# Side-chain replacements in a minibinder against a MarR-family regulator

The target is a MarR-family DNA-binding transcriptional regulator from Actinomycetes.

Target sequence: MAEPSIDWPDPEGQEIVERLFAADAALRAHFEETAAAVGLTVPQAHTMLQLGQPLRMGQIAGQLHCEPSHVTGIADALEQCGFLRREPDPDDRRAKRLVLTASGQDLRGRLLAYLFERAPIISVLNPDQRTALLSLLRLAQSTGGPRSPR

Starting binder: EEDFEEYYYYGGSAAFEIALSIILKVLEENPDDKKINKSLKKYMRKLIKKRKKLYEEDMEKSAKAQ

The predicted pose of the binder on its target:
Amino acid sequence: MAEPSIDWPDPEGQEIVERLFAADAALRAHFEETAAAVGLTVPQAHTMLQLGQPLRMGQIAGQLHCEPSHVTGIADALEQCGFLRREPDPDDRRAKRLVLTASGQDLRGRLLAYLFERAPIISVLNPDQRTALLSLLRLAQSTGGPRSPR
Amino acid sequence: EEDFEEYYYYGGSAAFEIALSIILKVLEENPDDKKINKSLKKYMRKLIKKRKKLYEEDMEKSAKAQ
Repeated sequence: MAEPSIDWPDPEGQEIVERLFAADAALRAHFEETAAAVGLTVPQAHTMLQLGQPLRMGQIAGQLHCEPSHVTGIADALEQCGFLRREPDPDDRRAKRLVLTASGQDLRGRLLAYLFERAPIISVLNPDQRTALLSLLRLAQSTGGPRSPR
Repeated sequence: EEDFEEYYYYGGSAAFEIALSIILKVLEENPDDKKINKSLKKYMRKLIKKRKKLYEEDMEKSAKAQ
């Protein structure tokens, strides 16, 4: 992988950014392998993981950071495979929510088991290092995101 | 401010978002440095283009059963 040439005033900051992009790619690659092990694409597997409890499509779109119309396509595909169904939301009958079938619950359990097996980054850290990393990530997200309006 | 909000809709991740916000902060802190601005904006556009392509491919594949 070629490293980009960037005119950066802070070499440590540059390396942090590059390591974060590399970590993103590594975690995605692991998740992609995990999803493929159960016959799913990455967005399909993410959707299944979010459905530990029934959710509306808008909630899933928010969780996946994707457009609602794309969630509809994912849900249709998973429903055709028999992993989820739509049902009326008991709190708003005009809305539908997605619920895993028994097959979907089983597949989600297998996804979770595979996902935590040899997860990149996390599996090489001891508990104190995991706690420290989590604290730093939470701090970084709380103070600098472009989506943090006042 | 160019397209910064748009890439949050490409299946964002915490790592990707944190990395981009660090770059945005460097741009904000160096508004008059033309070399830094040109270099970092080019880098960001390249990353956003790659992310958008991956997102589009993911969604196309994911709308198909099995």

Every structure and outcome here comes from computational prediction, with nothing measured in a laboratory.

## A19K and A65G

Binder A19 sits against target V17, L20 and F21, and binder A65 against target Q80. What happens with lysine and glycine in their places?

The variant ranks far lower than the start and cannot be docked reliably. Lysine probably fits poorly among those nonpolar side chains, though glycine may also loosen the binder's last helix.

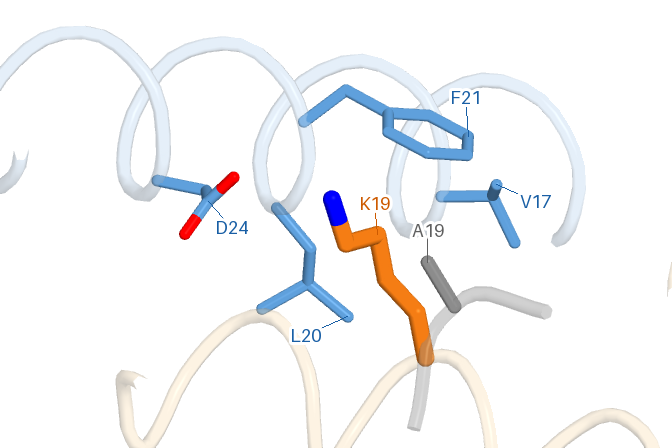
A19K near target V17, L20, F21 and D24, with the old side chain gray, the new one orange and target residues blue. In every panel, a dashed line is a polar contact in that particular model; the text follows the consensus of the predictions, so the two can differ.

## S13F and F16V

The binder's loop residue S13 hydrogen-bonds to target D24, while its F16 lies against target F21. How do phenylalanine at 13 and valine at 16 fare?

The modelled interface deteriorates sharply, leaving no dependable binding geometry. Losing either the serine hydroxyl or the aromatic pairing could be responsible.

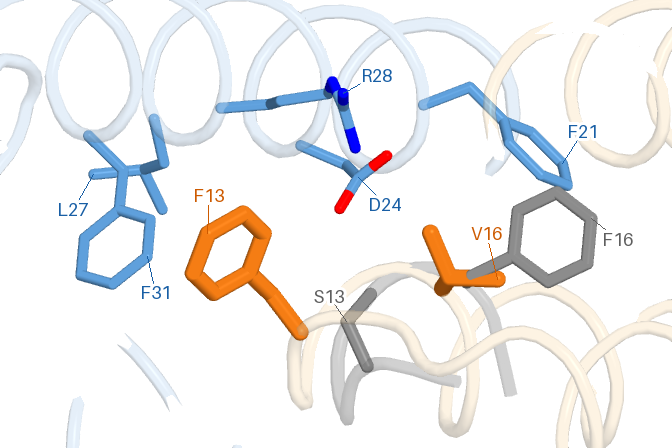
S13F and F16V near target F21, D24, L27, R28 and F31.

## F16D and K61L

Binder K61 only grazes target T41 and Q44. What if it becomes leucine while aspartate replaces the F16 ring beside target F21?

Predicted binding is much weaker, and the binder's placement is uncertain. Aspartate is the likelier culprit, since it brings negative charge to an aromatic surface near acidic target D24.

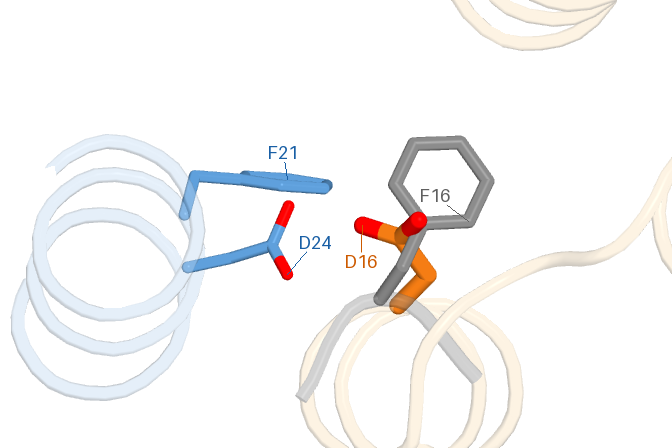
F16D beside target F21 and D24.

## Y8K and L47K

Y8, in the binder's first helix, rests on target P146 and R147, and L47, in its third, on target F21. What do two lysines do?

This variant ranks better and becomes the current lead. K8 has no lasting target contact, while K47 still meets F21, presumably through its hydrocarbon stem. Binder F16 gains contact with target D24, and binder A19 loses target V17. These shifts do not clearly explain the gain.

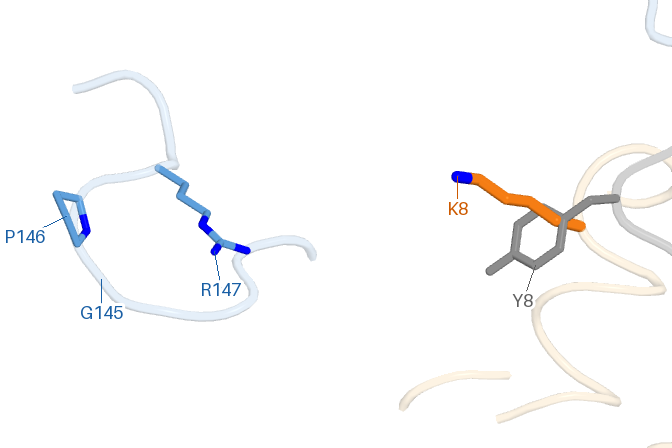
Y8K near target G145, P146 and R147.

## A15V, F16K and Y43W

Binder A15 touches target L20 and D24, binder F16 target F21 and D24, and binder Y43 target I6 and F21. How do valine, lysine and tryptophan compare?

They rank far below the current lead, with no trustworthy complex. Every variant lacking F16 has lost its docking, which suggests the ring matters, although crowding at 15 or 43 could contribute.

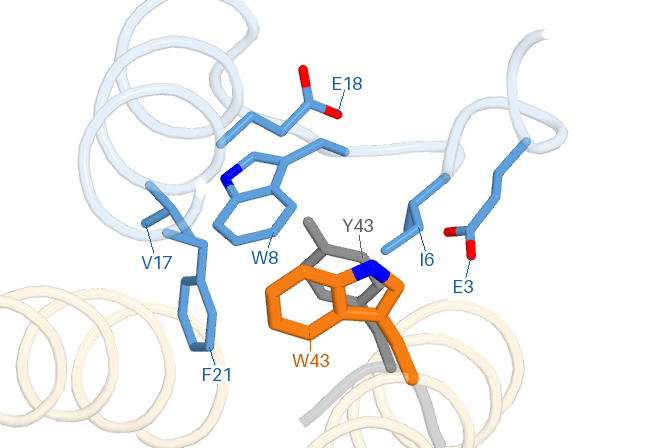
Y43W near target I6, W8, V17 and F21.

## Y9K, N30Y and S62D

Binder Y9 and N30 just brush target H65 and P9, respectively. Binder S62 hydrogen-bonds to target T41 and Q44 and touches P43. What follows from lysine, tyrosine and aspartate?

The modelled interface improves, making this the current lead, with Y8K and L47K retained. K9 lies against H65 and forms a backbone hydrogen bond with it, Y30 rests on P9, and D62 hydrogen-bonds to target T41 and H70. A carboxylate can accept bonds from both threonine and histidine, but all three replacements add contacts and may share the credit.

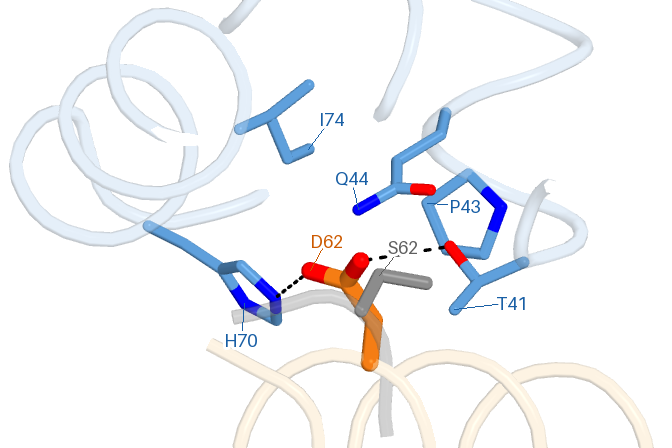
S62D among target T41, P43, Q44, H70 and I74.

## L54R and D58E

Binder L54 leans on target R28. Binder D58 forms a salt bridge with that arginine and touches target V42 and P43. What comes of arginine at 54 and glutamate at 58?

The pair ranks worse. R54 hardly reaches R28, perhaps through repulsion between like charges, and E58 keeps the salt bridge but loses P43.

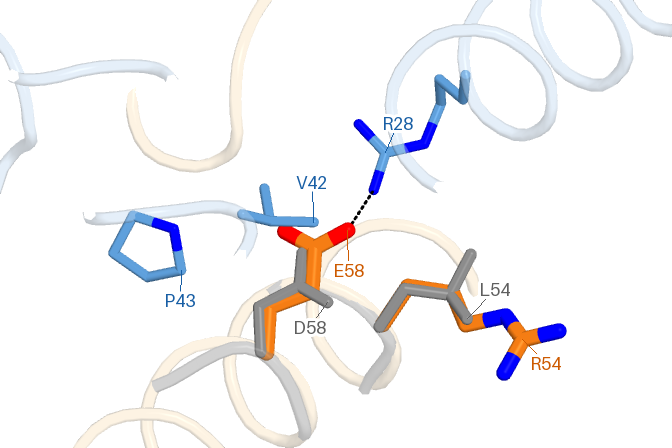
L54R and D58E near target R28, V42 and P43.

## E29A and D62N

Binder E29 has no regular partner on the target, whereas binder D62 bonds to target T41 and H70. What is the effect of neutralizing both?

The variant is predicted to bind much more weakly. A29 remains uninvolved, and N62 keeps the T41 bond but loses the one to H70. Binder Y55 also loses its bond to the backbone of target L64. The carboxylate may matter beyond its shape, though E29A could act indirectly.

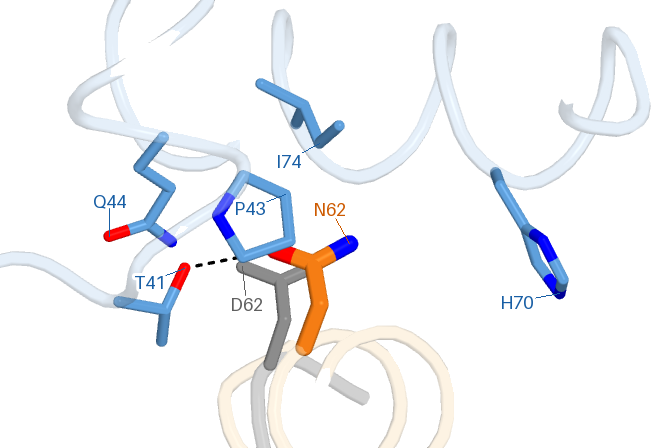
D62N among target T41, P43, H70 and I74.

## L20Y, Y30W and Q66M

Binder L20, Y30 and Q66 touch target F21, P9 and G73, respectively. How does the design respond to tyrosine, tryptophan and methionine?

It ranks far lower. W30 and M66 keep their partners, while Y20 is left with only a glancing contact to F21. Leucine may fit better there, but this modest change hardly explains so large a drop.

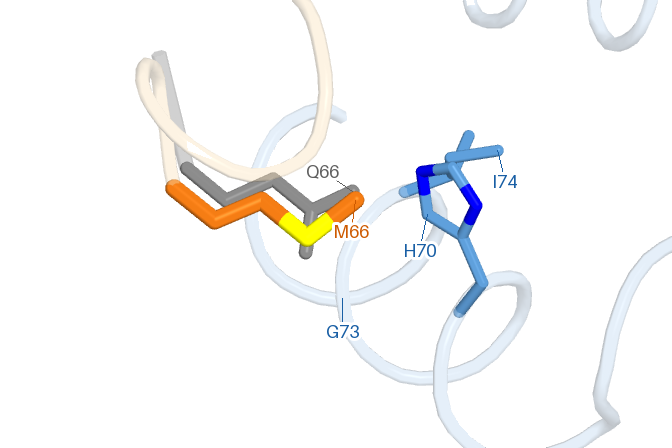
Q66M near target H70, G73 and I74.

## S21A, Y43M and D62E

Binder S21 skims target G144, binder Y43 covers target I6 and F21, and binder D62 links target T41 and H70. What happens with alanine, methionine and glutamate?

The modelled interface deteriorates. A21 has no steady partner, M43 makes only light contacts, and E62 bonds to target T41 and Q44, missing H70. Both the aromatic bulk at 43 and the shorter acid at 62 may be useful.

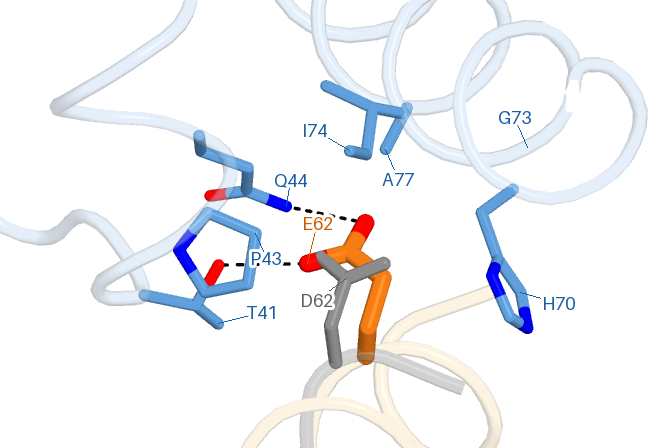
D62E among target T41, Q44, H70 and I74.

## V26T and D58E

Binder V26 nestles against target W8 and P9. What if threonine replaces it while binder D58, next to target R28, V42 and P43, becomes glutamate?

Predicted binding is weaker. T26 keeps P9 but loses W8, possibly because a hydroxyl suits that ring less well than a methyl. E58 again loses P43.

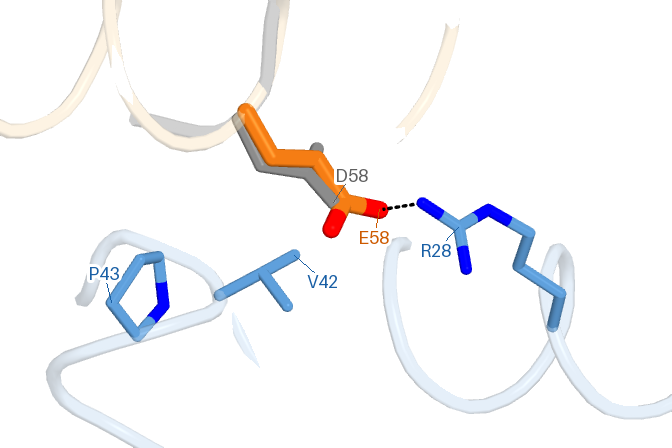
D58E near target R28, V42 and P43.

## E28S, L40W and D62I

Binder E28 makes no consistent contact, binder L40 sits against target W8, and binder D62 bonds to target T41 and H70. How do serine, tryptophan and isoleucine perform?

The variant ranks below the current lead. S28 stays uninvolved, and W40 reaches target P4, W8 and Q14, but binder K35 and S39 lose contacts with target D7. I62 touches target P43, H70, G73 and I74 without hydrogen bonding. The added packing apparently cannot offset the lost interactions.

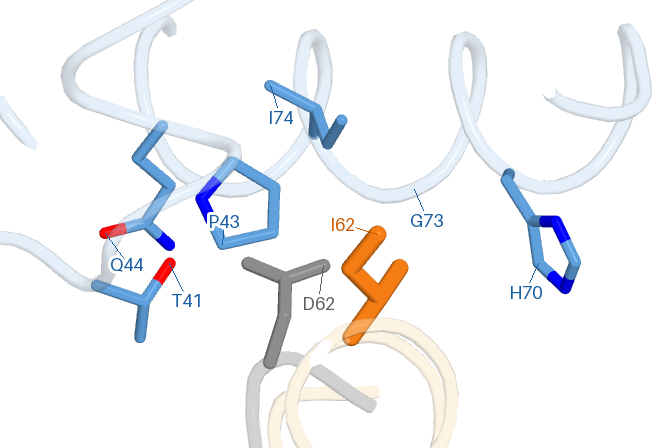
D62I among target T41, P43, H70, G73 and I74.

## K25E and L40E

Binder K25 lightly touches target T143, and binder L40 adjoins target W8. What does glutamate at both positions do?

The variant ranks far worse and has no reliable docked arrangement. A charge at 40 would plausibly be costly beside W8 and acidic target D7 and D10, though K25E may contribute.

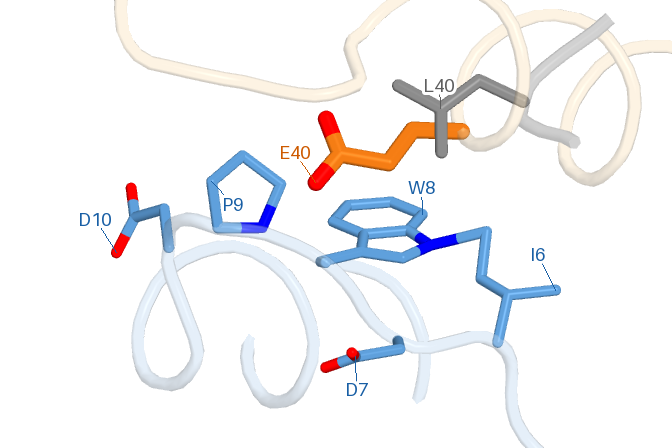
L40E near target D7, W8, P9 and D10.

## I18Y, V26F and Y55H

Binder I18 fits among target L20, L137, A140 and Q141. Binder V26 meets target W8 and P9, and binder Y55 bonds to the backbone of target L64 and H65. What do tyrosine, phenylalanine and histidine bring?

The modelled interface deteriorates greatly. Y18 trades L137 and Q141 for target G145 and P146, F26 trades P9 for target D10, and H55 loses the L64 bond. The rings at 18 and 26 may be too bulky, and histidine too short.

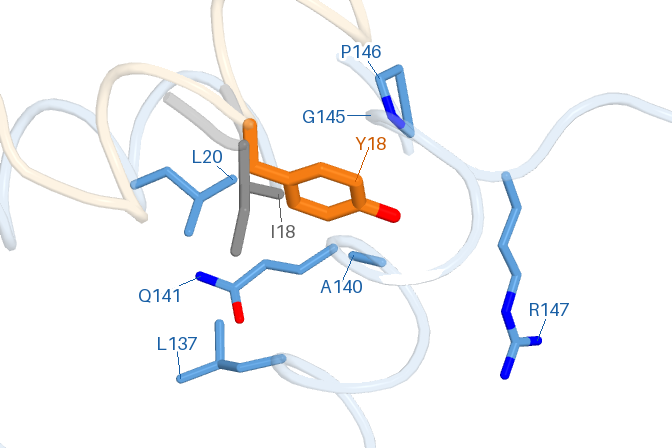
I18Y near target L20, L137, A140, Q141, G145 and P146.

## I18H, S21I and L40F

Binder I18 occupies the patch around target L20 and L137, binder S21 grazes target G144, and binder L40 meets target W8. How do histidine, isoleucine and phenylalanine compare?

Far weaker binding is predicted, with no credible placement. Histidine probably matches the largely nonpolar patch poorly, but the three effects cannot be separated.

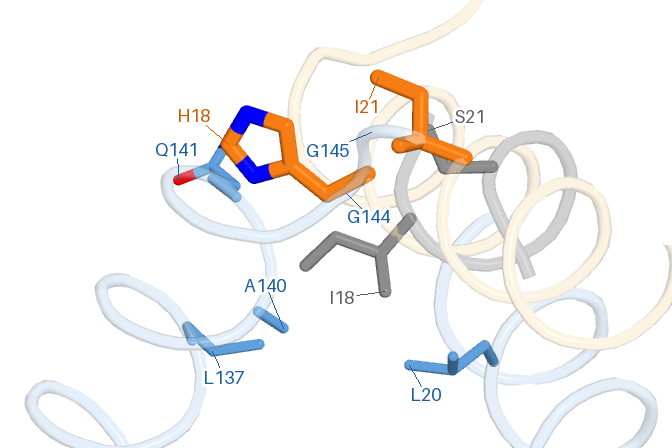
I18H and S21I near target L20, L137, A140 and G144, with the variant overlaid on the earlier design's pose.

## I18N and L40F

With binder S21 left alone, what happens when asparagine replaces I18 at the target's L20–L137 patch and phenylalanine replaces L40 beside target W8?

This variant ranks much lower than the current lead. N18 retains only target Q141, and F40 contacts target I6 in place of W8. Every variant altering 18 or 40 has lost ground, suggesting that both favor branched aliphatic side chains.

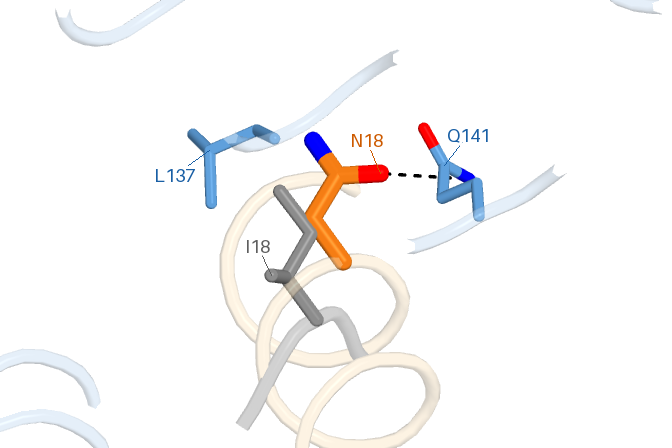
I18N near target L137 and Q141, with the old binder overlaid on the new pose.

## K8Y, K9Y and Y30N

Binder K8 brushes target H65, binder K9 makes a backbone bond with it, and binder Y30 rests on target P9. What if all three return to their starting identities?

The design ranks lower. Y8 regains target R147, but Y9 touches H65 without the bond, and N30 scarcely reaches P9. Binder S39 also loses target D7. The earlier replacements at these positions therefore seem to help as a group.

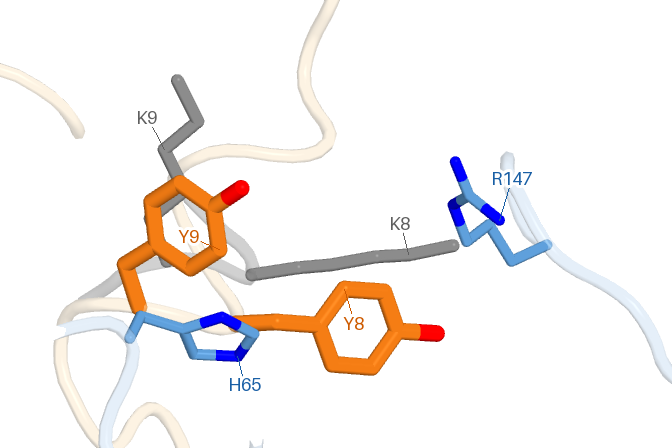
K8Y and K9Y near target H65 and R147.

## S13T, L20W and D58E

Binder S13 bonds to target D24, binder L20 touches target F21, and binder D58 meets target R28, V42 and P43. What results from threonine, tryptophan and glutamate?

The variant is predicted to bind more weakly. T13 preserves the D24 bonds and adds contact with target L27, but W20 hardly meets F21, and E58 loses P43. Both losses echo earlier variants, suggesting that the larger side chains fit less well.

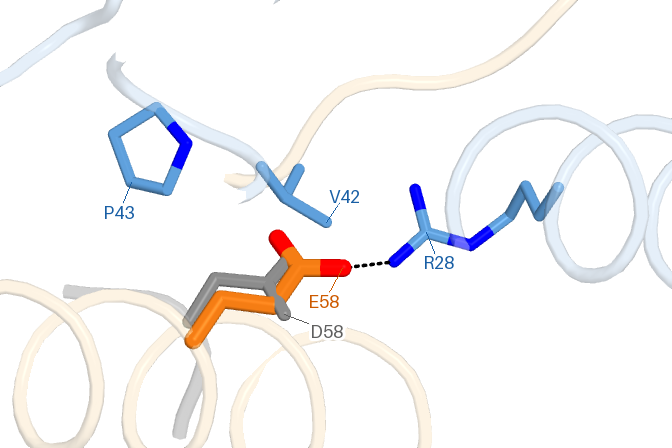
D58E beside target R28, V42 and P43.

## The resulting design

The best design overall carries Y8K, Y9K, N30Y, L47K and S62D. It ranks far higher than the start, and its interface is predicted with confidence.

Final binder: EEDFEEYKKYGGSAAFEIALSIILKVLEEYPDDKKINKSLKKYMRKKIKKRKKLYEEDMEKDAKAQ

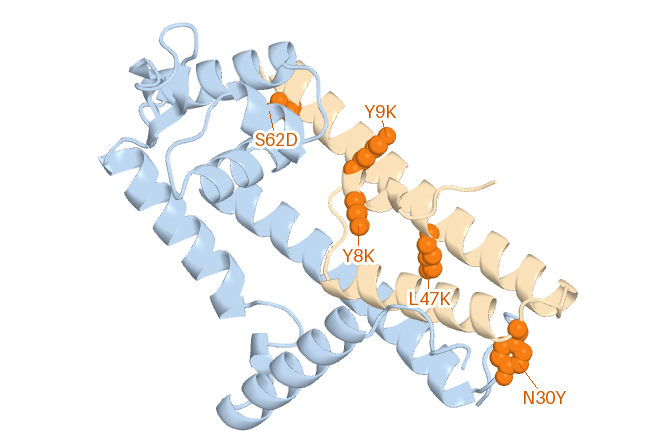
The final complex, with the target pale blue, the binder pale orange and side chains that differ from the start as orange spheres.

## What this target wants from a binder

Because replacements always come in groups, preferences at single positions are inferences. The predictions favor a snug nonpolar face on the binder's second helix: small A19 and aromatic F16 against target F21, L20 beside them, I18 against target L20 and L137, and V26 against target W8 and P9. Binder L40 and Y43 extend this face over target W8, I6 and F21.

Around it, they favor polar groups of the right reach. Binder S13 and R51 engage target D24, and binder Y55 reaches the backbone of target L64 and H65. Short acids suit binder position 58, beside target R28 and P43, and position 62, where only aspartate among the residues tried bonds to both target T41 and H70. Lysines at binder 8, 9 and 47 and tyrosine at 30 accompany the gains.

The predictions discourage charge at binder 16, 19 and 40, larger rings at 18, 20, 26 and 40, glutamate at 58, and any tested departure from aspartate at 62.